Substitutions in a minibinder against Trichuris ATG10

The target is the ubiquitin-like-conjugating enzyme ATG10 from Trichuris.

Target sequence: MLTAEEFAICCRELAEKSTAFPGFEWIIHECKNRGTLVIRRTEVCAEMRREFHVCYDEIYKVPLLLFNAWHPDGKLFSLEEVWATVSEAEASRLKFDPWTMITQQEHPIFRTPWYCLHPCKTESILTLLRLSISQKRNCVLSWLSVVASVVGLEMPMQMFCEQ

Starting minibinder: GKEKIMERLKEAAELIKEGNREGIFEFIELVIEYIEKYGKHDPEFKEMMKELLDEIEEKAPFFRYFAEDIKEILKQ

The two are predicted to dock like this:
């Protein structure tokens, strides 16, 4: 698994690296009273504003990918609405029922419900990555390479290049 | 045994190539189970995994980066 310190280092590295990719930037937010770190990315298209937050789960000791989406008038999209919108753009890549992998969790900072990849799915990814003795790869970035595609979050291929 | 896990890995790889993201997690869990039970140095397992991962990288580019991670793990 991943310690809170390892998570923070990985997130800072990822956020810094993302500054080279306009439109794909991850913004750091730190909560001083708990030393909690979150990185955030916003996507805006004509009819939908999506927010993605990478947070740390103290119970499973893994990163979490939390997301919600809003209409232009500020009302929330339902998961089904988000999935329909994303699936239309990526029809061949999203051939599953979202409720088999997506749940709701309370955001660790805002304390409101957000959609989230089920933590046990992330636990499996991290378990496999920790079998490597290589120091070449950022664990959060590697995990994100898998889970971003699950929720239709676009990431530039160059972000995953060795640097 | 070994043969059953290997057969299930082939099935999960087909799901990944078809774009079924649930296949990703089945595949990952089966790799972990195999390595825990039998280790990762079995030549038959490594040869099969190389073939599966090469096909996944070609037909399912969304998984390519993580497939490279798995290949690196199996080299060690």
């Amino acid at each position: 698994m991943l310690t809170a310190e390892e998570f923070a280092i990985c997130c800072r590295e990822l956020a810094e690296k993302s500054t080279a990719f306009p439109g794909f930037e991850w913004i750091i937010h730190e909560c001083k009273n708990r030393g909690t770190l979150v990185i955030r990315r916003t996507e805006v298209c004509a009819e939908m504003r999506r927010e993605f937050h990478v947070c740390y789960d103290e119970i499973y000791k893994v990163p979490l990918l939390l997301f919600n989406a809003w209409h232009p008038d500020g009302k929330l999209f339902s998961l089904e609405e988000v999935w329909a919108t994303v699936s239309e753009a990526e029809a061949s890549r999203l051939k599953f029922d979202p409720w088999t992998m997506i749940t709701q969790q309370e955001h660790p900072i805002f304390r409101t419900p957000w959609y989230c990849l089920h933590p046990c799915k992330t636990e499996s990814i991290l378990t496999l990555l920790r079998l490597s003795i290589s120091q070449k790869r950022n664990c959060v970035l590697s995990w994100l390479s898998v889970v971003a595609s699950v929720v239709g979050l676009e990431m530039p291929m160059q972000m995953f290049c060795e640097q | 045994g070994k043969e059953k896990i290997m057969e299930r890995l082939k099935e999960a790889a087909e799901l990944i190539k078809e774009g079924n993201r649930e296949g990703i997690f089945e595949f990952i869990e089966l790799v972990i189970e195999y390595i825990e039970k039998y280790g990762k140095h079995d030549p038959e397992f490594k040869e099969m995994m190389k073939e599966l991962l090469d096909e996944i990288e070609e037909k399912a580019p969304f998984f390519r980066y993580f497939a490279e991670d798995i290949k690196e793990i199996l080299k060690q």

All structures and binding changes here are a model's predictions, not measurements.

1. With R21F, F62Q, Y65M and E68Y, predicted affinity falls sharply from the starting design, which remains the reference. Binder Tyr65 and Glu68 held the target's Arg137 by a hydrogen bond and a salt bridge; their replacements lie against target Met157 and Phe160. Binder Phe66 also leaves target Ile125, Leu128 and Leu129, so the new greasy contacts seem not to repay the losses.

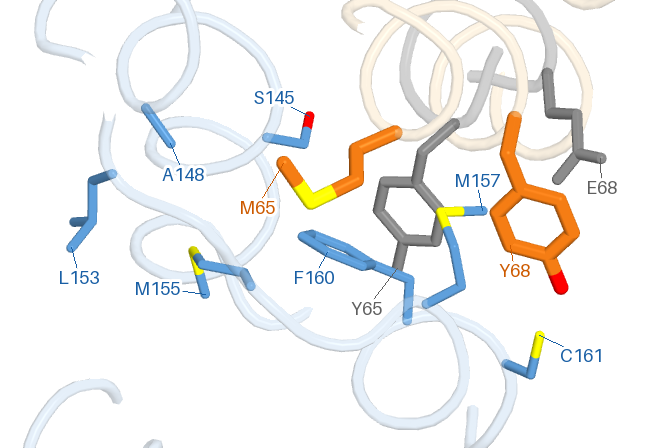
Y65M and E68Y near target Met155, Met157 and Phe160, with old side chains gray, new ones orange and target residues blue. Throughout, dashed lines are the polar contacts of just the one model drawn; the text counts only contacts that most of the models share.

2. The mutant carrying E18Y, E22K, F25L and I32L comes out behind in the prediction. In the binder's second helix, Leu25 no longer reaches target Leu117 and Val150, while Lys22 gives up target Phe96, Thr100 and Met101. Thinner coverage of this largely hydrophobic patch is a plausible cause.

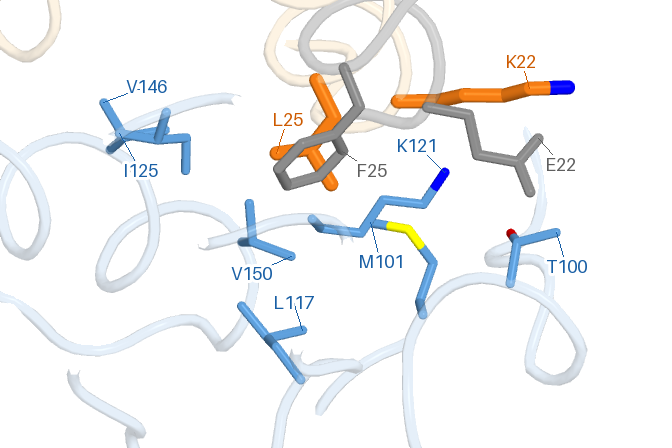
F25L and E22K with target Met101, Leu117, Ile125 and Val150.

3. Computed binding goes up with E22F, F62E, Y65H and I70V, and this mutant becomes the reference. The pose shifts, and binder Phe22 sets a ring among target Trp83, Val86, Met101 and Val150, probably a better match than glutamate for these nonpolar neighbors. Binder Glu62 adds a backbone hydrogen bond to target Ser149, while His65 and Val70 touch less than their predecessors. No single substitution can be credited.

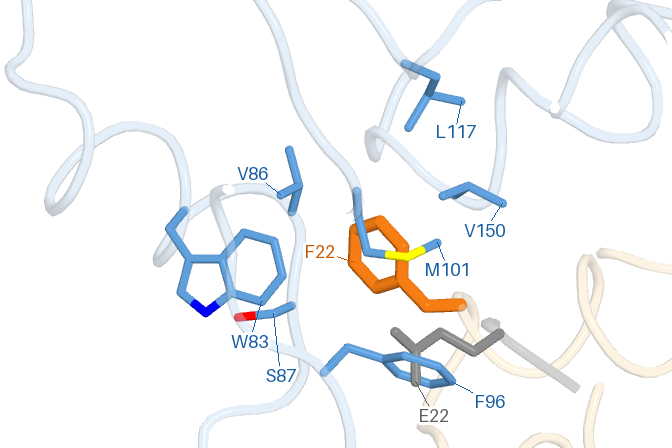
E22F among target Trp83, Val86, Met101 and Val150.

4. I32L alone gives a better predicted binder and is carried forward. Either side chain rests on target Ser124, Thr127 and Leu128, so its contacts do not explain the gain, though leucine generally suits a helix better. Nearby, binder Glu29 trades a salt bridge with target Lys121 for a hydrogen bond to Ser124.

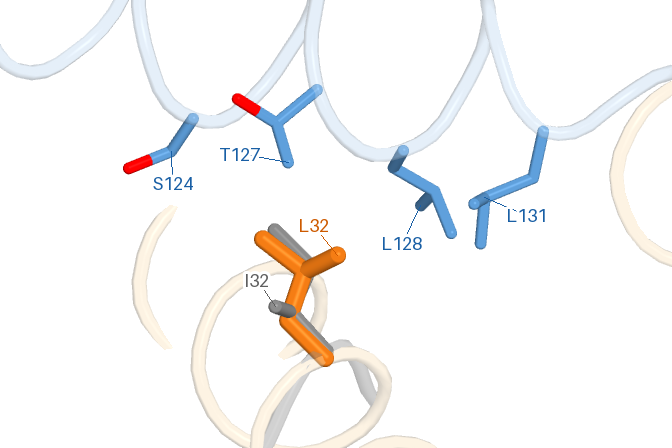
I32L beside target Ser124, Thr127 and Leu128.

5. E18Q, F22L, E29K and I73E together come out far behind in the prediction. In a shifted pose, binder Leu22 leaves the patch around target Trp83, and Lys29 loses the bond to target Ser124. In the binder's fourth helix, Glu73 keeps target Leu128 but not Leu131 or Ser132, as might be expected of a charge placed among leucines.

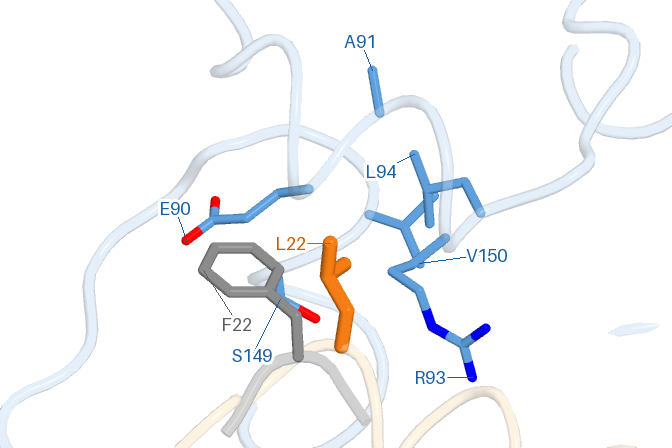
F22L near target Glu90, Leu94 and Ser149, with the old binder superposed on the new pose.

6. E29D leaves predicted affinity essentially unchanged, and the reference stays. The shorter acid still hydrogen-bonds to target Ser124, apparently doing the same job.

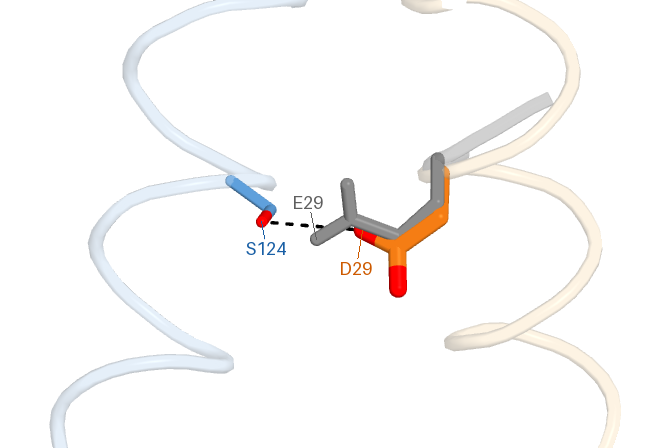
E29D beside target Ser124.

7. Computed binding goes down steeply with F22M, F25W, L32F and E72D. The model cannot place this mutant reliably, so its contacts are unknown. Larger rings at binder positions 25 and 32 might crowd the target helix bearing Ser124 and Ile125, but that is conjecture.

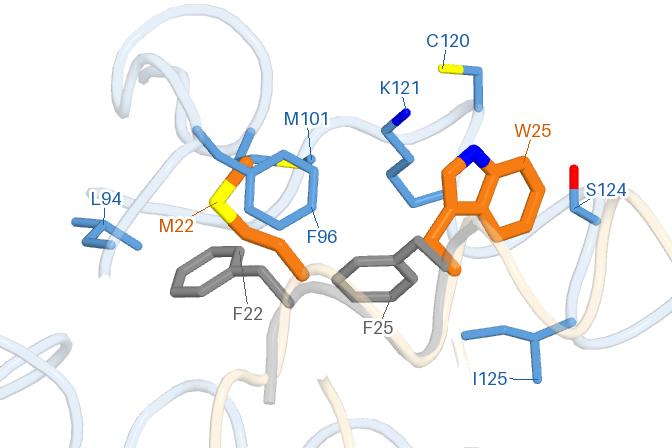
F25W and F22M near target Phe96, Met101 and Ile125, with the mutant superposed on the reference pose.

8. With N20E, R21K, F66L and D69I, predicted affinity rises, making this the new reference. Binder Glu20, in a loop, hydrogen-bonds to target Ser92, and Lys21 forms a salt bridge with target Glu88. Binder Ile69 lies against target Leu129 and Arg137, giving up aspartate's salt bridge, while Leu66 keeps only target Val146. Binder His65 gains a hydrogen bond to target Ser142. Any of these changes may contribute.

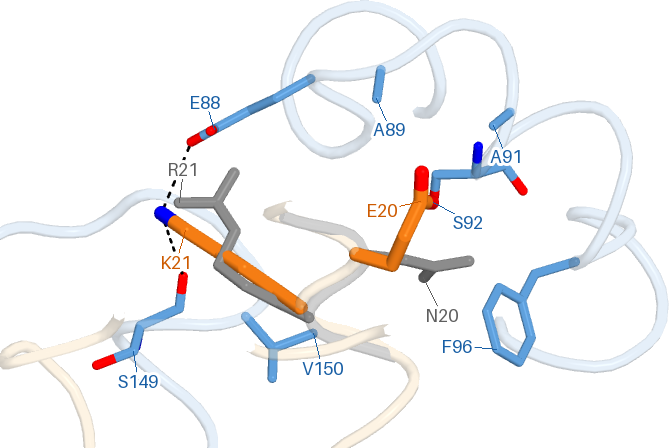
N20E and R21K with target Glu88, Ala91, Ser92 and Val150.

9. H65W yields a poorer predicted binder and is dropped. Histidine hydrogen-bonded to target Ser142 and touched Ser145 and Phe160; tryptophan keeps Phe160 and reaches Gln163 but leaves both serines. A compact polar ring seems to fit here better. Binder Glu20 also loses target Ser92.

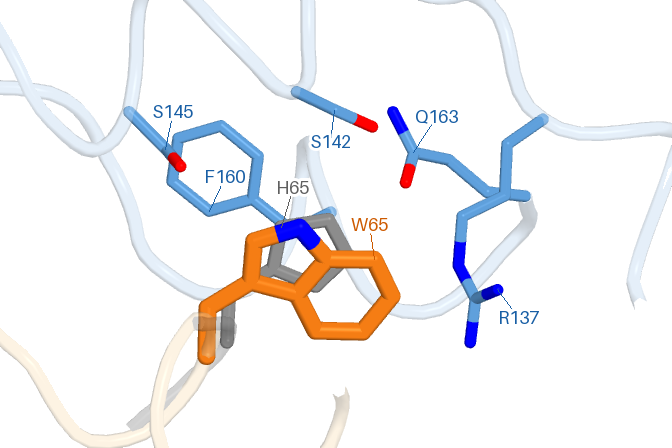
H65W near target Ser142, Ser145, Phe160 and Gln163.

10. The combination of E29M, E62F, R64E and H65F falls far behind in the prediction. Methionine cannot keep binder position 29's salt bridge to target Lys121, nor phenylalanine position 65's hydrogen bond to target Ser142. The pose shifts, with binder Phe62 leaving target Ser149 for Met157, Gln158 and Cys161. Added nonpolar contact apparently does not replace these polar links.

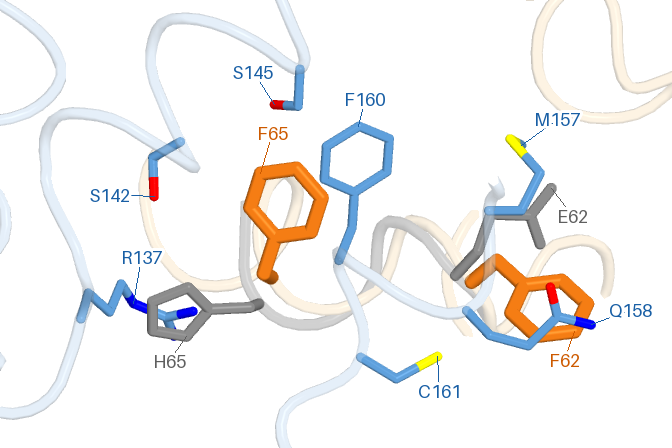
H65F and E62F near target Ser142, Met157 and Phe160, with the old binder superposed on the new pose.

11. Predicted affinity falls a long way with E62M, R64D, L66P and Q76E. The first three keep their target partners, although proline may strain the binder's fourth helix. The clearest loss is at the binder's last residue: Gln76 hydrogen-bonded to the backbone of target Leu131 and Ile133, whereas Glu76, whose side chain cannot donate such bonds, makes no lasting contact.

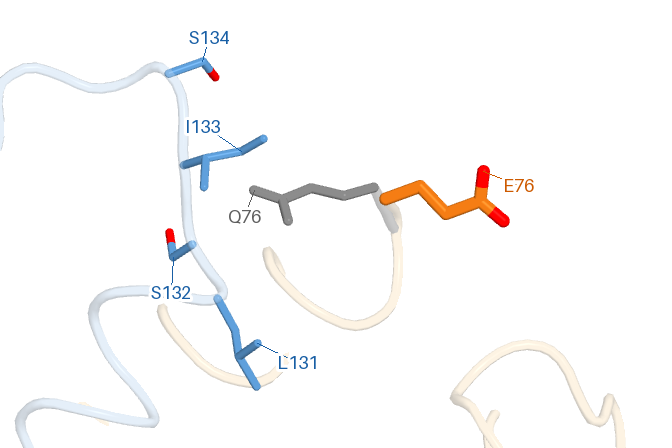
Q76E beside target Leu131, Ser132 and Ile133.

12. E72I comes out level in the prediction and is not kept. Isoleucine only grazes target Ser132 and Arg137, so the salt bridge that binder Glu72 made with that arginine appears dispensable.

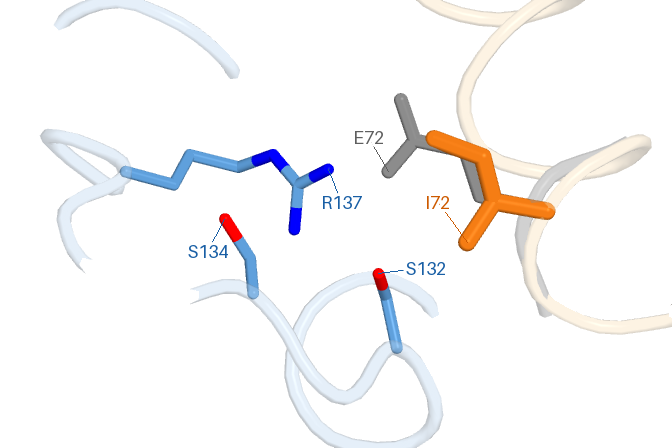
E72I near target Ser132 and Arg137.

13. Computed binding holds steady with E20K, leaving the reference in place. Binder Lys20 rests against target Glu90 and abandons the hydrogen bonds to Ser92. Those bonds therefore seem inessential, and their loss alone is unlikely to explain other mutants' declines.

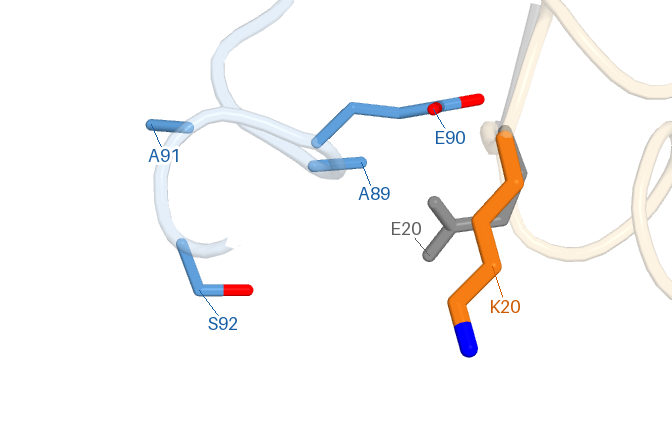
E20K beside target Glu90, Ala91 and Ser92.

14. E20Q, F22K, L66Y and E72Q make a much poorer predicted binder. It docks differently, with binder Tyr66 at target Glu51, Gln72 at target Thr112, and Gln20 and Lys22 out of steady contact. Since positions 20 and 72 each tolerated a change, suspicion falls on the charge replacing Phe22 or the bulk replacing Leu66.

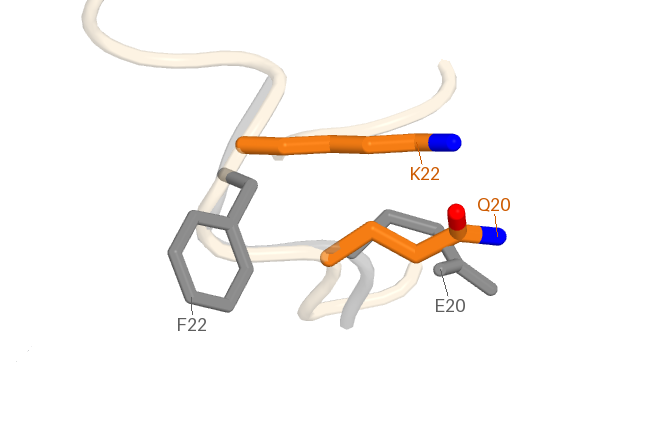
F22K and E20Q, with the old binder superposed on the new pose and no target residue close enough to draw.

15. With F22V, F25L, L32P and E72R, computed binding goes down markedly. The pose shifts, binder Val22 loses its hold, and Leu25 retains only target Met101, suggesting that smaller side chains cannot fill the rings' space. Binder Pro32 may also distort its helix, and Arg72 brings a like charge close to target Arg137.

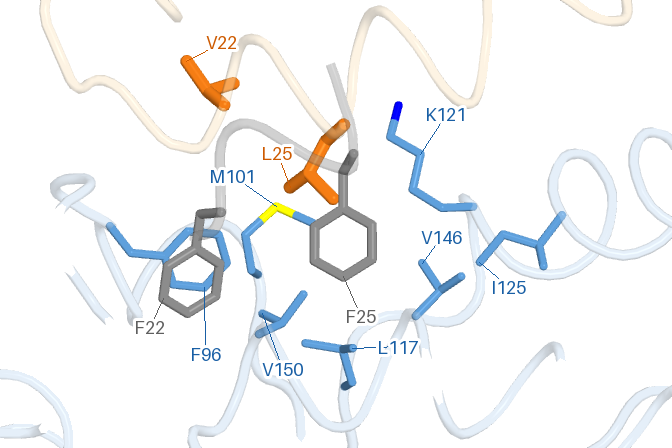
F25L and F22V with target Phe96, Met101, Ile125 and Val150.

16. E29S by itself sends predicted affinity far down. Binder Glu29 paired with target Lys121, whereas the short, neutral serine finds no stable partner and the pose shifts. This polar contact may help hold the second helix in register.

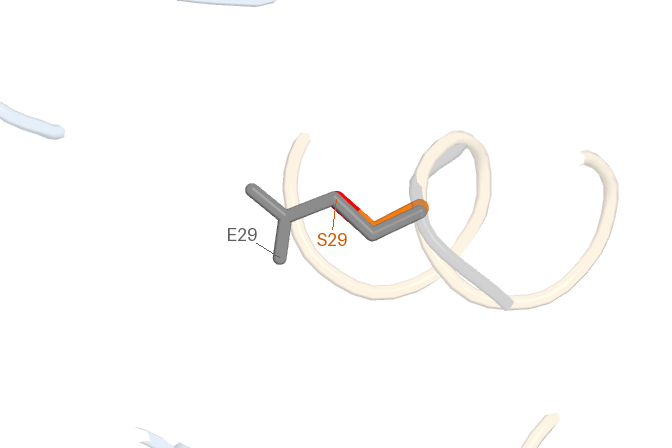
E29S, with the old binder superposed on the new pose and no target residue near enough to show.

17. E29D, now on the current reference, again comes out about even in the prediction and is not adopted. Aspartate exchanges the salt bridge with target Lys121 for a hydrogen bond to Ser124. An acid that engages either partner seems sufficient.

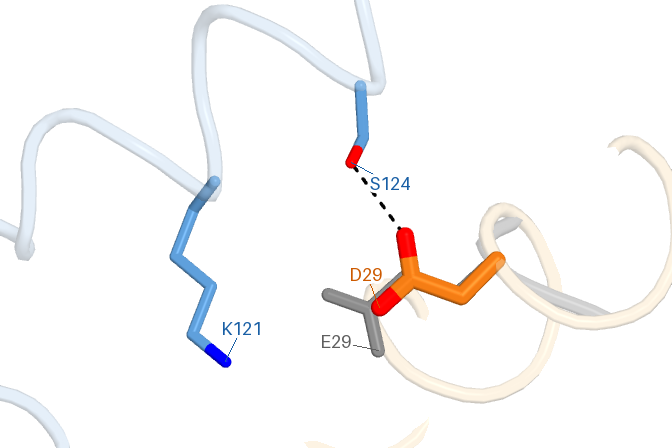
E29D with target Lys121 and Ser124.

18. The mutant with F22Y, L32M, E62R and F63V is a far poorer predicted binder. Binder Tyr22 keeps target Phe96 and Met101 but loses Trp83, Val86 and Val150, perhaps because its hydroxyl resists burial. In the binder's loop, Val63 no longer covers target Val146 and Val150, and Arg62 lacks the backbone bond to target Ser149. Binder Met32 keeps leucine's partners.

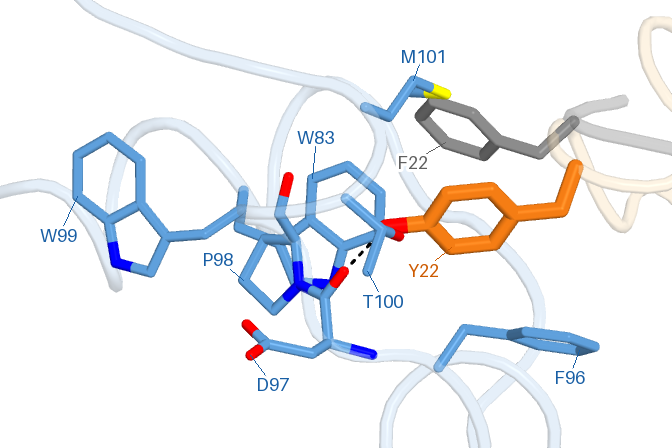
F22Y near target Trp83, Phe96 and Met101.

19. M6L makes no appreciable difference to computed binding, and the reference stands. Neither residue at this position in the binder's first helix makes steady contact with the target.

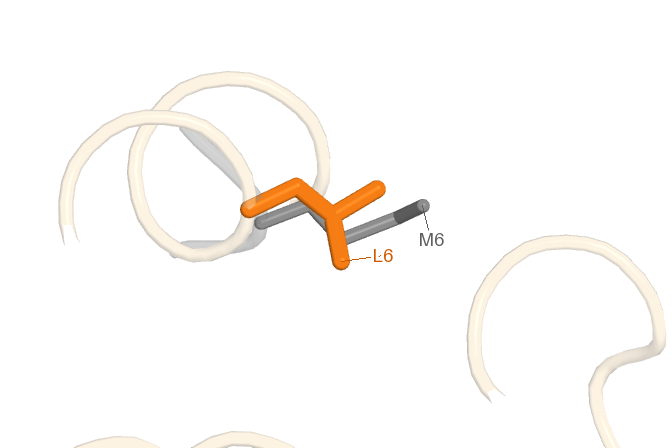
M6L, with no target residue close enough to draw.

The best design overall is mutant 8, far ahead of the start in predicted affinity. It carries N20E, R21K, E22F, I32L, F62E, Y65H, F66L, D69I and I70V.

Final sequence: GKEKIMERLKEAAELIKEGEKFGIFEFIELVLEYIEKYGKHDPEFKEMMKELLDEIEEKAPEFRHLAEIVKEILKQ

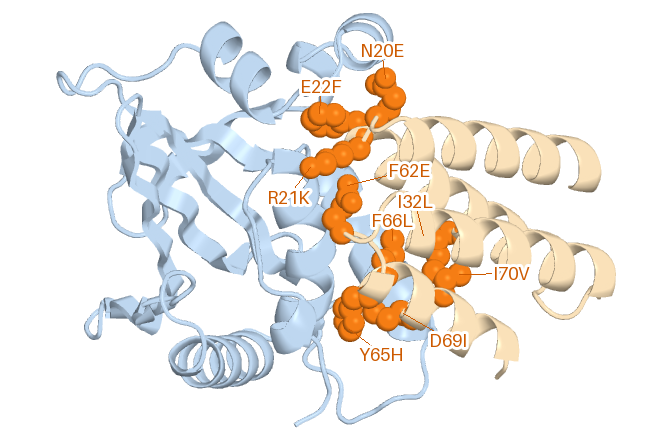
The final complex, with the target pale blue, the binder pale orange and side chains that differ from the start as orange spheres.

The predictions favor a hydrophobic face on the binder's second helix. Phe22 covers the target's Trp83, Val86, Phe96, Met101 and Val150, and Phe25 extends that cover to Leu117 and Ile125. Every mutant replacing either ring falls behind, though always with other substitutions present. Binder Ile28 and Leu32 continue along the target helix bearing Leu128, with leucine preferred to isoleucine at 32. Binder Phe63 and Leu66 meet target Val146, while Ile69 and Ile73 lie along target Leu129 and Leu131, respectively.

Around this core, the predictions favor an acid at binder position 29, facing target Lys121 or Ser124, and histidine over tryptophan at 65, beside target Ser142. With less certainty, they support Lys21 opposite target Glu88 and Gln76 against the target backbone. Binder positions 6, 20 and 72 tolerate at least some change. The changes to avoid are removing the acid at 29, adding bulk at 65 and, on the evidence of combined substitutions, shrinking or charging the two phenylalanines of the second helix or putting proline in the contact helices.